# Side-chain swaps in a minibinder against NsrR

Our target was the HTH-type transcriptional repressor NsrR from Actinomycetes: MQLTRFTDLGLRIVMRLAVEGPNAQLHTDDLAAQLCVSYTHATKVVARLSEMGAIESTRGRHGGVRITQDGLGRRVGSLARKLERSGEVIDCEGDPPCPLRRNCRLREALRSAQDAFFTHLDQWTVAEIARPTMERK

The minibinder started as: GKPHISKEEMAEFKREVFEELKKLPKKDRNKAFDAAYQRLAEIGELSDEQDEELEELHERIMAAN

Predicted starting complex, target first:
């Protein structure tokens, strides 16, 4: 299974900010540069993370983005699932939609595997996964 | 809202932006790409899939010689 670039970037932003801690912030343009993505895409992901309450975003010369306590406490799988939103490994609802989508055993099996992927990630919070990196700094 | 960006509009945008930005020194491409992206987003609504296409294009532009 491969996450979207959006979800991948969202997880990377959250991890990068978790390393800095809730009392420090980074500018979105610095995050975009460090993560090798366009600034416009980064701002869309930051907006989504802020809407979720995982980070705080402030505008202006002295603004930036920072992790919240809620963000640090979030389960990694739950965070990833919400960022992914599209929901399915195979596009059964595409154009044209798969004619077997109502009772497809493959679709059911793939949904179950996807759920297992996110459930497995839920063994860690953002803070727990970031801790070894934070300790090395 | 804004009208949806069609598949044809996206394809033309990607081709034009790639060819024009490839001519720039690499240090200038990122800012030019962001400006083009923002202008497209002001003209029309981009789907999540189209945002994925644009970030892929960005990667290709930054990698091109």
């Amino acid at each position: 299974m491969q996450l979207t670039r959006f979800t991948d970037l969202g997880l990377r932003i959250v991890m990068r900010l978790a390393v800095e801690g809730p009392n420090a912030q980074l500018h979105t343009d610095d995050l975009a540069a460090q993560l090798c993505v366009s600034y416009t895409h980064a701002t869309k992901v930051v907006a989504r993370l802020s809407e979720m309450g995982a980070i705080e975003s402030t505008r202006g010369r002295h603004g930036g983005v920072r992790i919240t306590q809620d963000g640090l406490g979030r389960r990694v799988g739950s965070l990833a699932r919400k960022l992914e939103r599209s929901g399915e490994v195979i596009d059964c609802e595409g154009d044209p939609p798969c004619p077997l989508r109502r009772n497809c055993r493959l679709r059911e099996a793939l949904r179950s595997a996807q759920d297992a992927f996110f459930t497995h990630l839920d063994q860690w919070t953002v803070a727990e996964i970031a801790r070894p990196t934070m300790e090395r700094k | 809202g804004k009208p949806h960006i069609s598949k044809e509009e996206m394809a033309e945008f990607k081709r034009e932006v790639f060819e024009e930005l490839k001519k720039l020194p690499k240090k200038d491409r990122n800012k030019a790409f962001d400006a083009a992206y923002q202008r497209l987003a002001e003209i029309g609504e981009l789907s999540d899939e189209q945002d994925e296409e644009l970030e892929e294009l960005h990667e290709r532009i930054m990698a091109a010689n």

Every structure and outcome here was computed, and none was tested at the bench.

## Trial 1: Phe33 to Tyr

On swapping the binder's Phe33 to Tyr, affinity was predicted to increase. Phenylalanine, in helix 2, had rested against the target's Ser38. Tyrosine kept that contact and also packed against the target's His41, making a hydrogen bond that probably explained the gain. Elsewhere, binder Asp48 met target Arg85, while binder Asp34 let go of target Tyr39. This became our baseline, the design to beat.

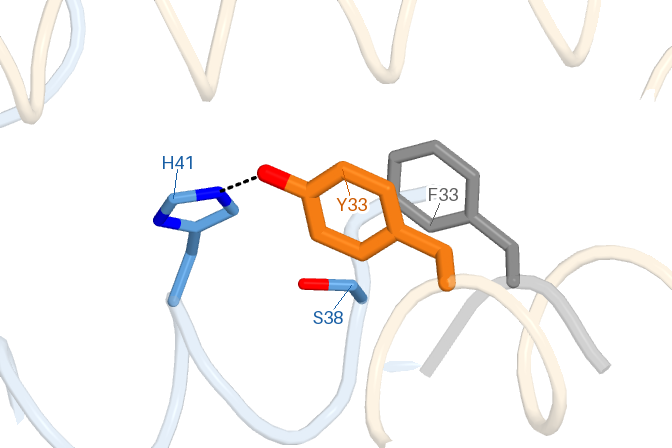
Phe33 to Tyr, with the old side chain in gray, the new in orange, and the target's Ser38 and His41 in blue. In every panel, a dashed line is a polar contact in that particular model; a bond that most other predictions lack is treated as absent in the text.

## Trial 2: Asp48 to Phe and Glu55 to Met

We checked Asp48 to Phe with Glu55 to Met in silico, and it looked like a major upgrade. Both sat in helix 3. Phe48 gave up a salt bridge to the target's Arg85 but lay against it, Thr4 and Phe6. Met55 kept glutamate's contacts with target Arg5 and His41 and added Phe6 and Leu9. Covering those greasy residues plausibly helped, though this trial couldn't divide the credit. Both swaps joined the baseline.

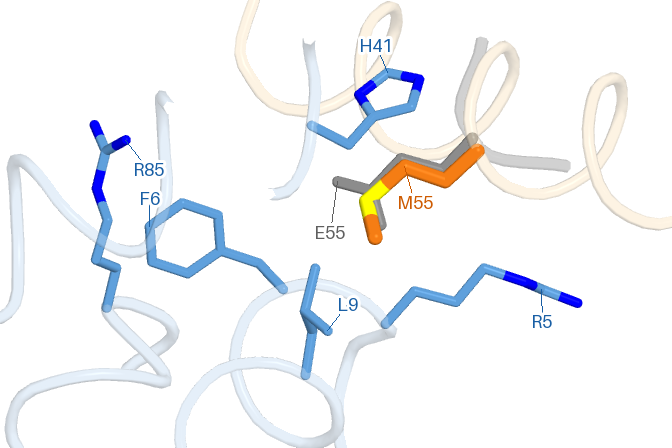
Glu55 to Met, among the target's Arg5, Phe6, Leu9 and His41.

## Trial 3: Met55 to Glu and His58 to Arg

With Met55 to Glu and His58 to Arg, predicted binding weakened sharply. The binder couldn't be placed reliably, so we had no new contacts to read. Charge may have been unwelcome beside the target's Phe6 and Leu9, or arginine may have fitted poorly where histidine had met target Val37 and Ser38. The baseline stood.

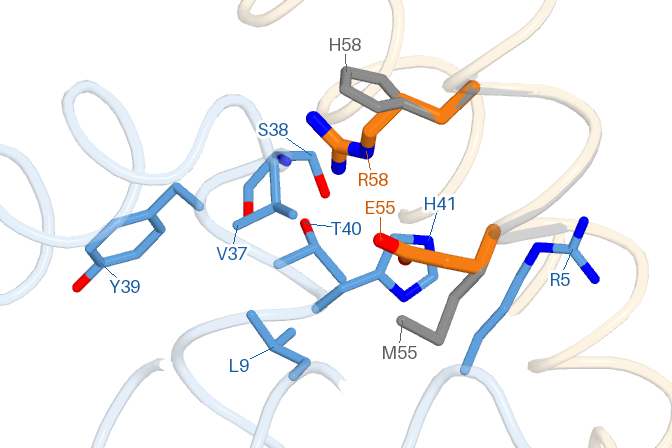
Met55 to Glu and His58 to Arg, laid onto the earlier pose beside the target's Arg5, Leu9, Val37 and Ser38.

## Trial 4: Asn30 to Ser and Phe48 to Asp

With Asn30 to Ser and Phe48 to Asp in place, modelled binding rose. In helix 2, Asn30 had grazed the target's Ser38, and serine brushed Val37 too. Asp48 lost the packing against target Thr4 and Phe6 but recovered the Arg85 salt bridge. These contacts didn't reveal which swap mattered, and both were carried forward.

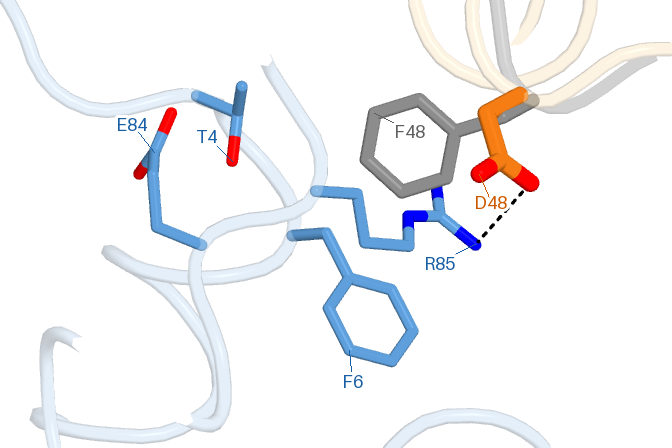
Phe48 to Asp, near the target's Thr4, Phe6 and Arg85.

## Trial 5: Asp48 to Gln

On changing Asp48 to Gln, affinity was expected to stay put. The salt bridge to the target's Arg85 dwindled to a glancing touch, which suggested that this charge pair was worth little. We kept Asp48.

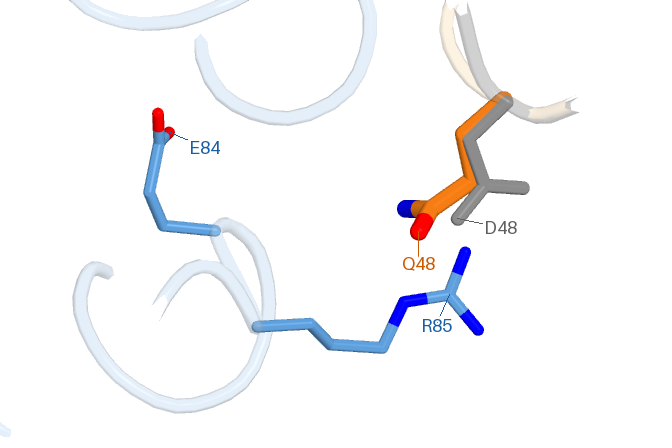
Asp48 to Gln, beside the target's Glu84 and Arg85.

## Trial 6: Leu54 to Phe

Checked in silico, Leu54 to Phe looked like a downgrade. Either side chain, on helix 3, only skimmed the target's His41, so the contacts didn't explain the loss. Leucine stayed.

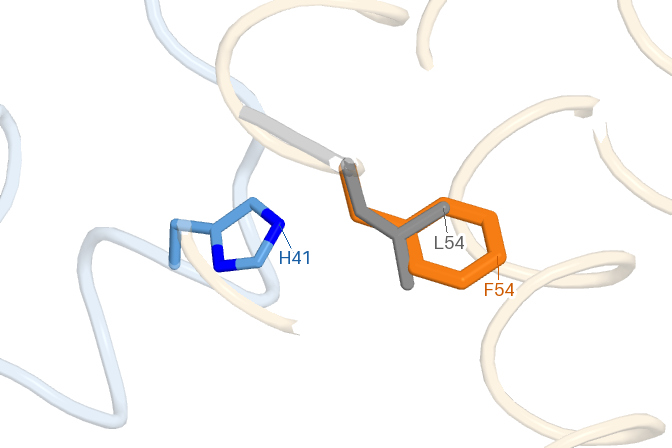
Leu54 to Phe, with the target's His41.

## Trial 7: Tyr33 to Ile and Tyr37 to Glu

With Tyr33 to Ile and Tyr37 to Glu, computed binding weakened greatly. Ile33 had no lasting hold on the target. One helical turn along, Tyr37 had leaned on target Thr40 and His41 and hydrogen-bonded to Lys44; glutamate bonded to Ser38 and His41 instead.

The binder's Asp34 also shifted from target Thr40 to Ser38 and the Tyr39 backbone, and binder Asp51 paired with target Arg85. Apparently these new contacts couldn't replace the aromatic rings, and neither swap was kept.

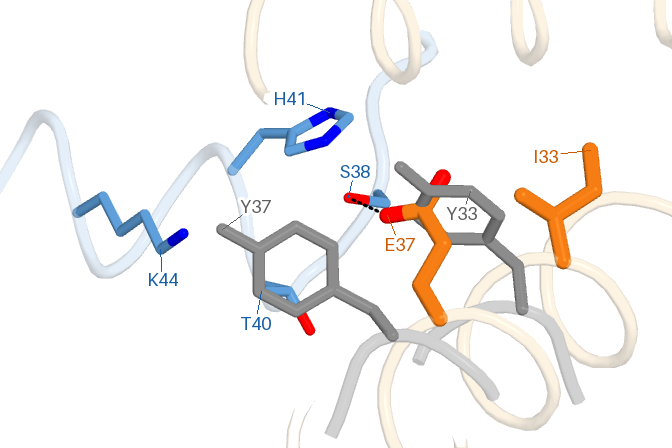
Tyr33 to Ile and Tyr37 to Glu, facing the target's Ser38, Thr40, His41 and Lys44.

## Trial 8: Tyr33 to Asn

With Tyr33 to Asn in place, predicted binding fell steeply. Asparagine offered hydrogen-bonding groups but presumably lacked the ring's reach, and its position lost steady contact with the target's Ser38 and His41. New links from binder Asp34 to the target's Tyr39 backbone, and from binder Asp51 to target Arg85, didn't compensate. Tyr33 remained.

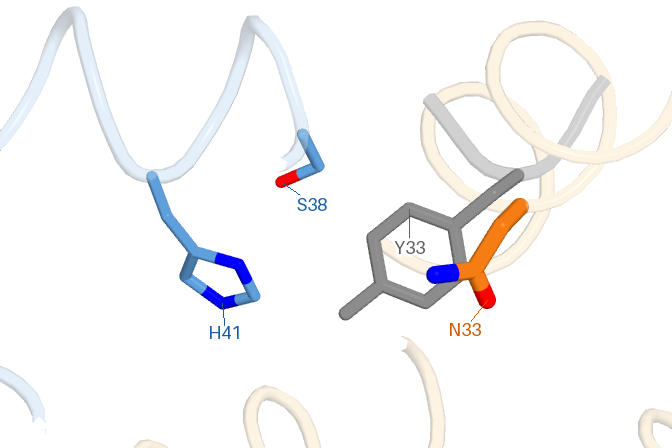
Tyr33 to Asn, beside the target's Ser38 and His41.

## Trial 9: Asp34 to Pro

On swapping Asp34 to Pro, affinity was predicted to decrease drastically. Aspartate had hydrogen-bonded to both the backbone and side chain of the target's Thr40, whereas proline merely brushed Ser38 and Thr40. Losing those bonds was the likely cost, although proline may also have strained helix 2. The swap was dropped.

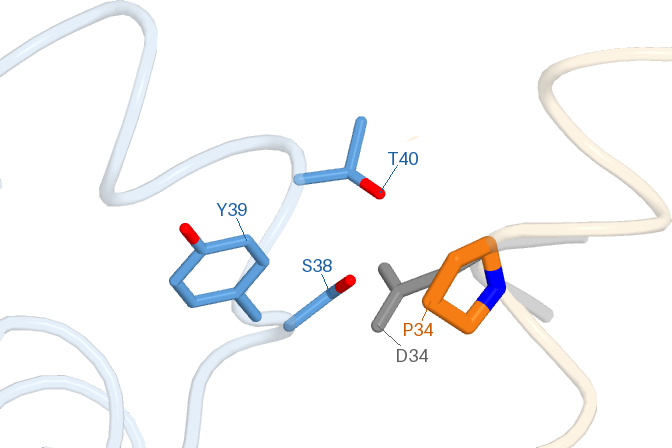
Asp34 to Pro, near the target's Ser38, Tyr39 and Thr40.

## Trial 10: Glu56 to Trp and Glu59 to Thr

We checked Glu56 to Trp with Glu59 to Thr in silico, and it looked like a severe downgrade. Both helix 3 glutamates had lain against the target's Arg5, with Glu59 forming a salt bridge. Tryptophan still packed there, but threonine offered only a hydrogen bond. Less negative charge around the arginine could have been responsible, as could tryptophan's bulk. Both glutamates stayed.

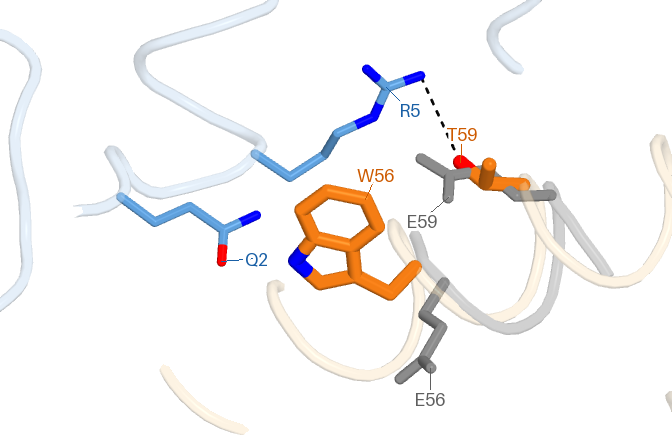
Glu56 to Trp and Glu59 to Thr, with the target's Gln2 and Arg5.

## Trial 11: His58 to Ile

With His58 to Ile, modelled binding weakened. Histidine had nestled against the target's Val37 and Ser38, while isoleucine scarcely reached Ser38 and His41. A branched side chain seemed a poorer fit than a flat ring, and the baseline was unchanged.

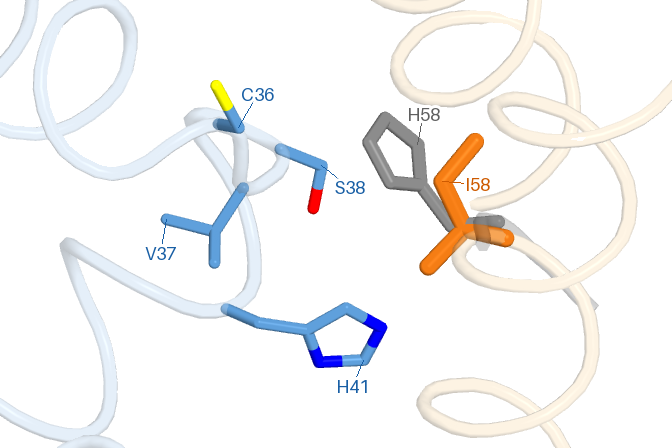
His58 to Ile, by the target's Val37, Ser38 and His41.

## Trial 12: Asp48 to Asn and Glu56 to Gln

With Asp48 to Asn and Glu56 to Gln in place, computed binding stayed level. Asn48 remained against the target's Arg85, trading the salt bridge for a hydrogen bond, and Gln56 preserved the packing on target Arg5. So neither charge appeared essential, but neither swap was adopted.

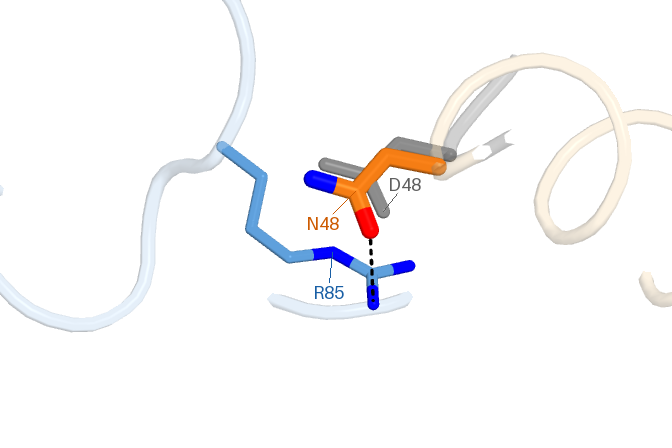
Asp48 to Asn, next to the target's Arg85.

## Trial 13: Asp48 to Phe

On changing Asp48 to Phe alone, affinity was expected to hold about even. Packing against the target's Thr4 and Phe6 replaced the Arg85 salt bridge, and the baseline kept aspartate.

This let us revisit the earlier pairs. If the two residues were interchangeable here, then Met55 probably drove the predicted gain in trial 2, and Ser30 the one in trial 4, though serine's faint contacts didn't show how.

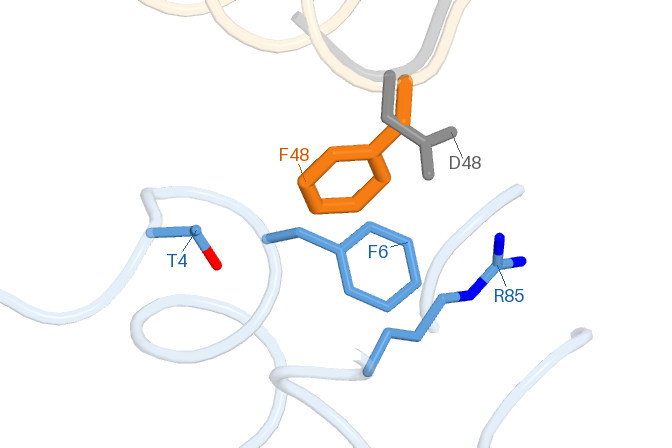
Asp48 to Phe, among the target's Thr4, Phe6 and Arg85.

## Trial 14: His58 to Tyr

Checked in silico, His58 to Tyr looked like a wash. Tyrosine covered the target's Val37 and Ser38 as histidine had, consistent with a preference for rings. Meanwhile, target His41 switched its hydrogen bond from the binder's Tyr33 to Asp51. We retained His58.

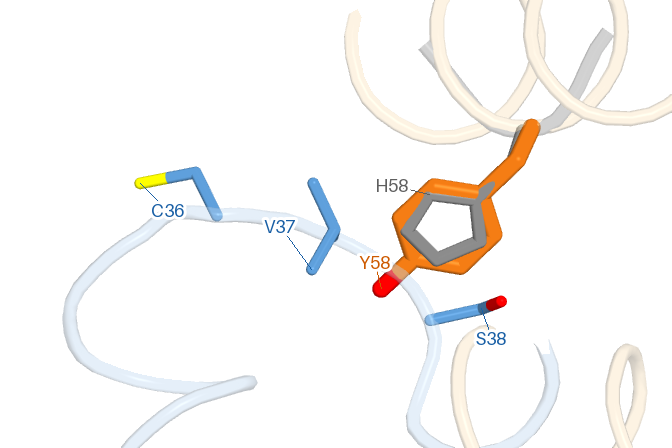
His58 to Tyr, alongside the target's Cys36, Val37 and Ser38.

## Trial 15: Glu56 to Gln

With Glu56 to Gln alone, predicted binding held steady. The similarly shaped side chains both rested on the target's Arg5, so the charge again seemed dispensable. That left the tryptophan or the loss of Glu59 as suspects in trial 10. Glu56 stayed.

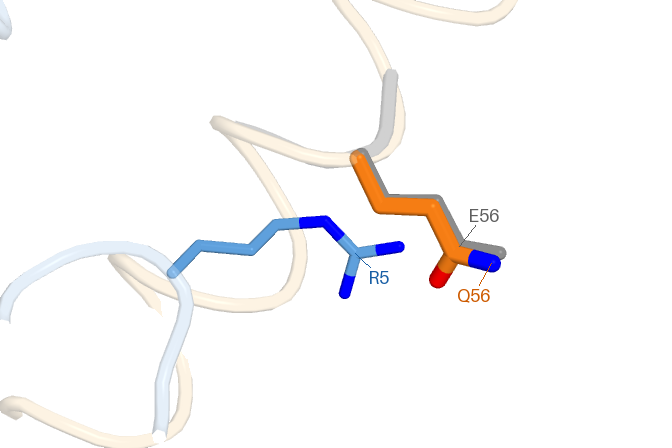
Glu56 to Gln, beside the target's Arg5.

## Trial 16: Tyr33 to Val

With Tyr33 to Val in place, modelled binding fell a long way. Valine, probably too short, failed to maintain the contacts with the target's Ser38 and His41. The binder's Tyr37 picked up Ser38 but lost its hydrogen bond to target Lys44. The baseline kept tyrosine.

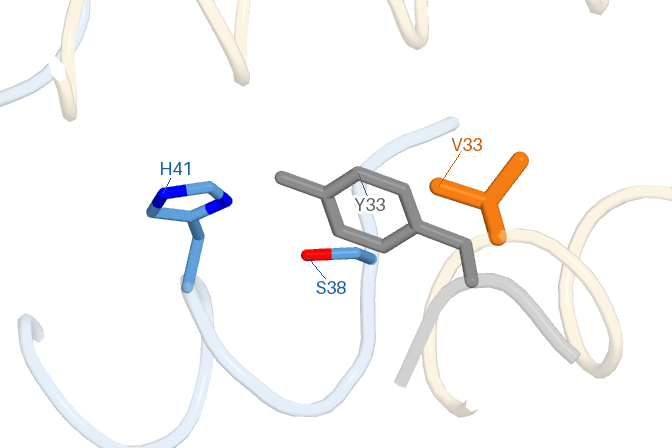
Tyr33 to Val, facing the target's Ser38 and His41.

## Trial 17: Tyr37 to Gly and Glu52 to Tyr

On swapping Tyr37 to Gly and Glu52 to Tyr, affinity was predicted to plunge, and no trustworthy pose emerged. Glycine removed the side chain that had met the target's Thr40, His41 and Lys44. Glu52, in helix 3, had packed against target Thr4 and Arg5, hydrogen-bonded to the Arg5 and Phe6 backbone, and paired with Arg85. Either loss might have sufficed, and both swaps were discarded.

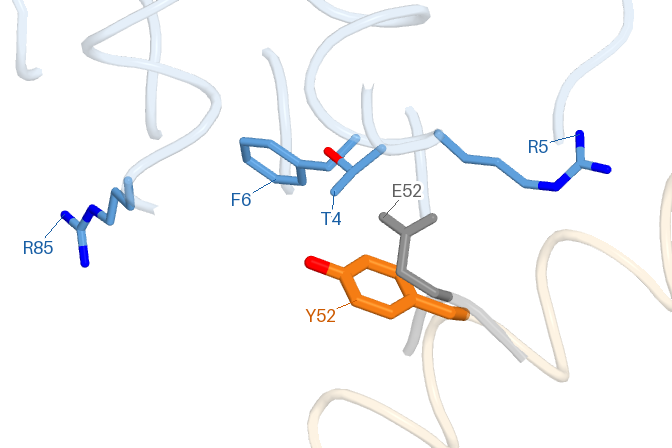
Glu52 to Tyr, with the target's Thr4, Arg5, Phe6 and Arg85.

## Trial 18: Asp48 to Lys

We checked Asp48 to Lys in silico, and it looked like a draw. The salt bridge gave way to a positive charge near the target's equally positive Arg85. Perhaps flexibility and surrounding water softened the repulsion. Asp48 remained.

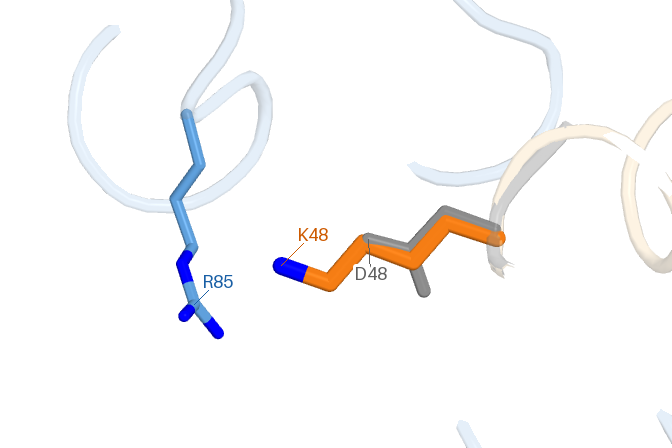
Asp48 to Lys, near the target's Arg85.

## What the predictions favored

The best design was the baseline from trial 4: GKPHISKEEMAEFKREVFEELKKLPKKDRSKAYDAAYQRLAEIGELSDEQDEELMELHERIMAAN

It carried Asn30 to Ser, Phe33 to Tyr and Glu55 to Met. Its interface was confidently modelled, and its predicted binding was far better than the start's.

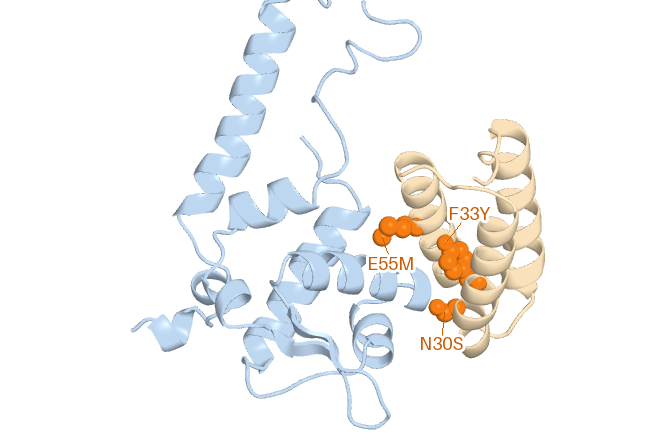
The final complex, with the target pale blue, the binder pale orange, and side chains that differ from the start as orange spheres.

So what did this target want? On the binder's helix 2, the predictions favored tyrosine at 33, reaching target Ser38 and His41, and aspartate at 34, bonding to target Thr40. Tyrosine at 37 and serine at 30 had less direct support, from paired swaps.

On helix 3, they favored a hydrophobic methionine at 55 against target Phe6 and Leu9, and a ring at 58 against Val37 and Ser38. The binder's Glu52 and Glu59 engaged target Arg5, and its Asp51 paired with target Lys44, although none of these acids was tested alone. Position 48 tolerated everything tried, and 56 accepted glutamine.

The things to avoid, by these predictions, were smaller nonaromatic residues at 33, proline at 34, phenylalanine at 54 and isoleucine at 58. The paired swaps also cautioned against putting an acid back at 55, removing the ring at 37, or giving up the glutamates at 52 and 59.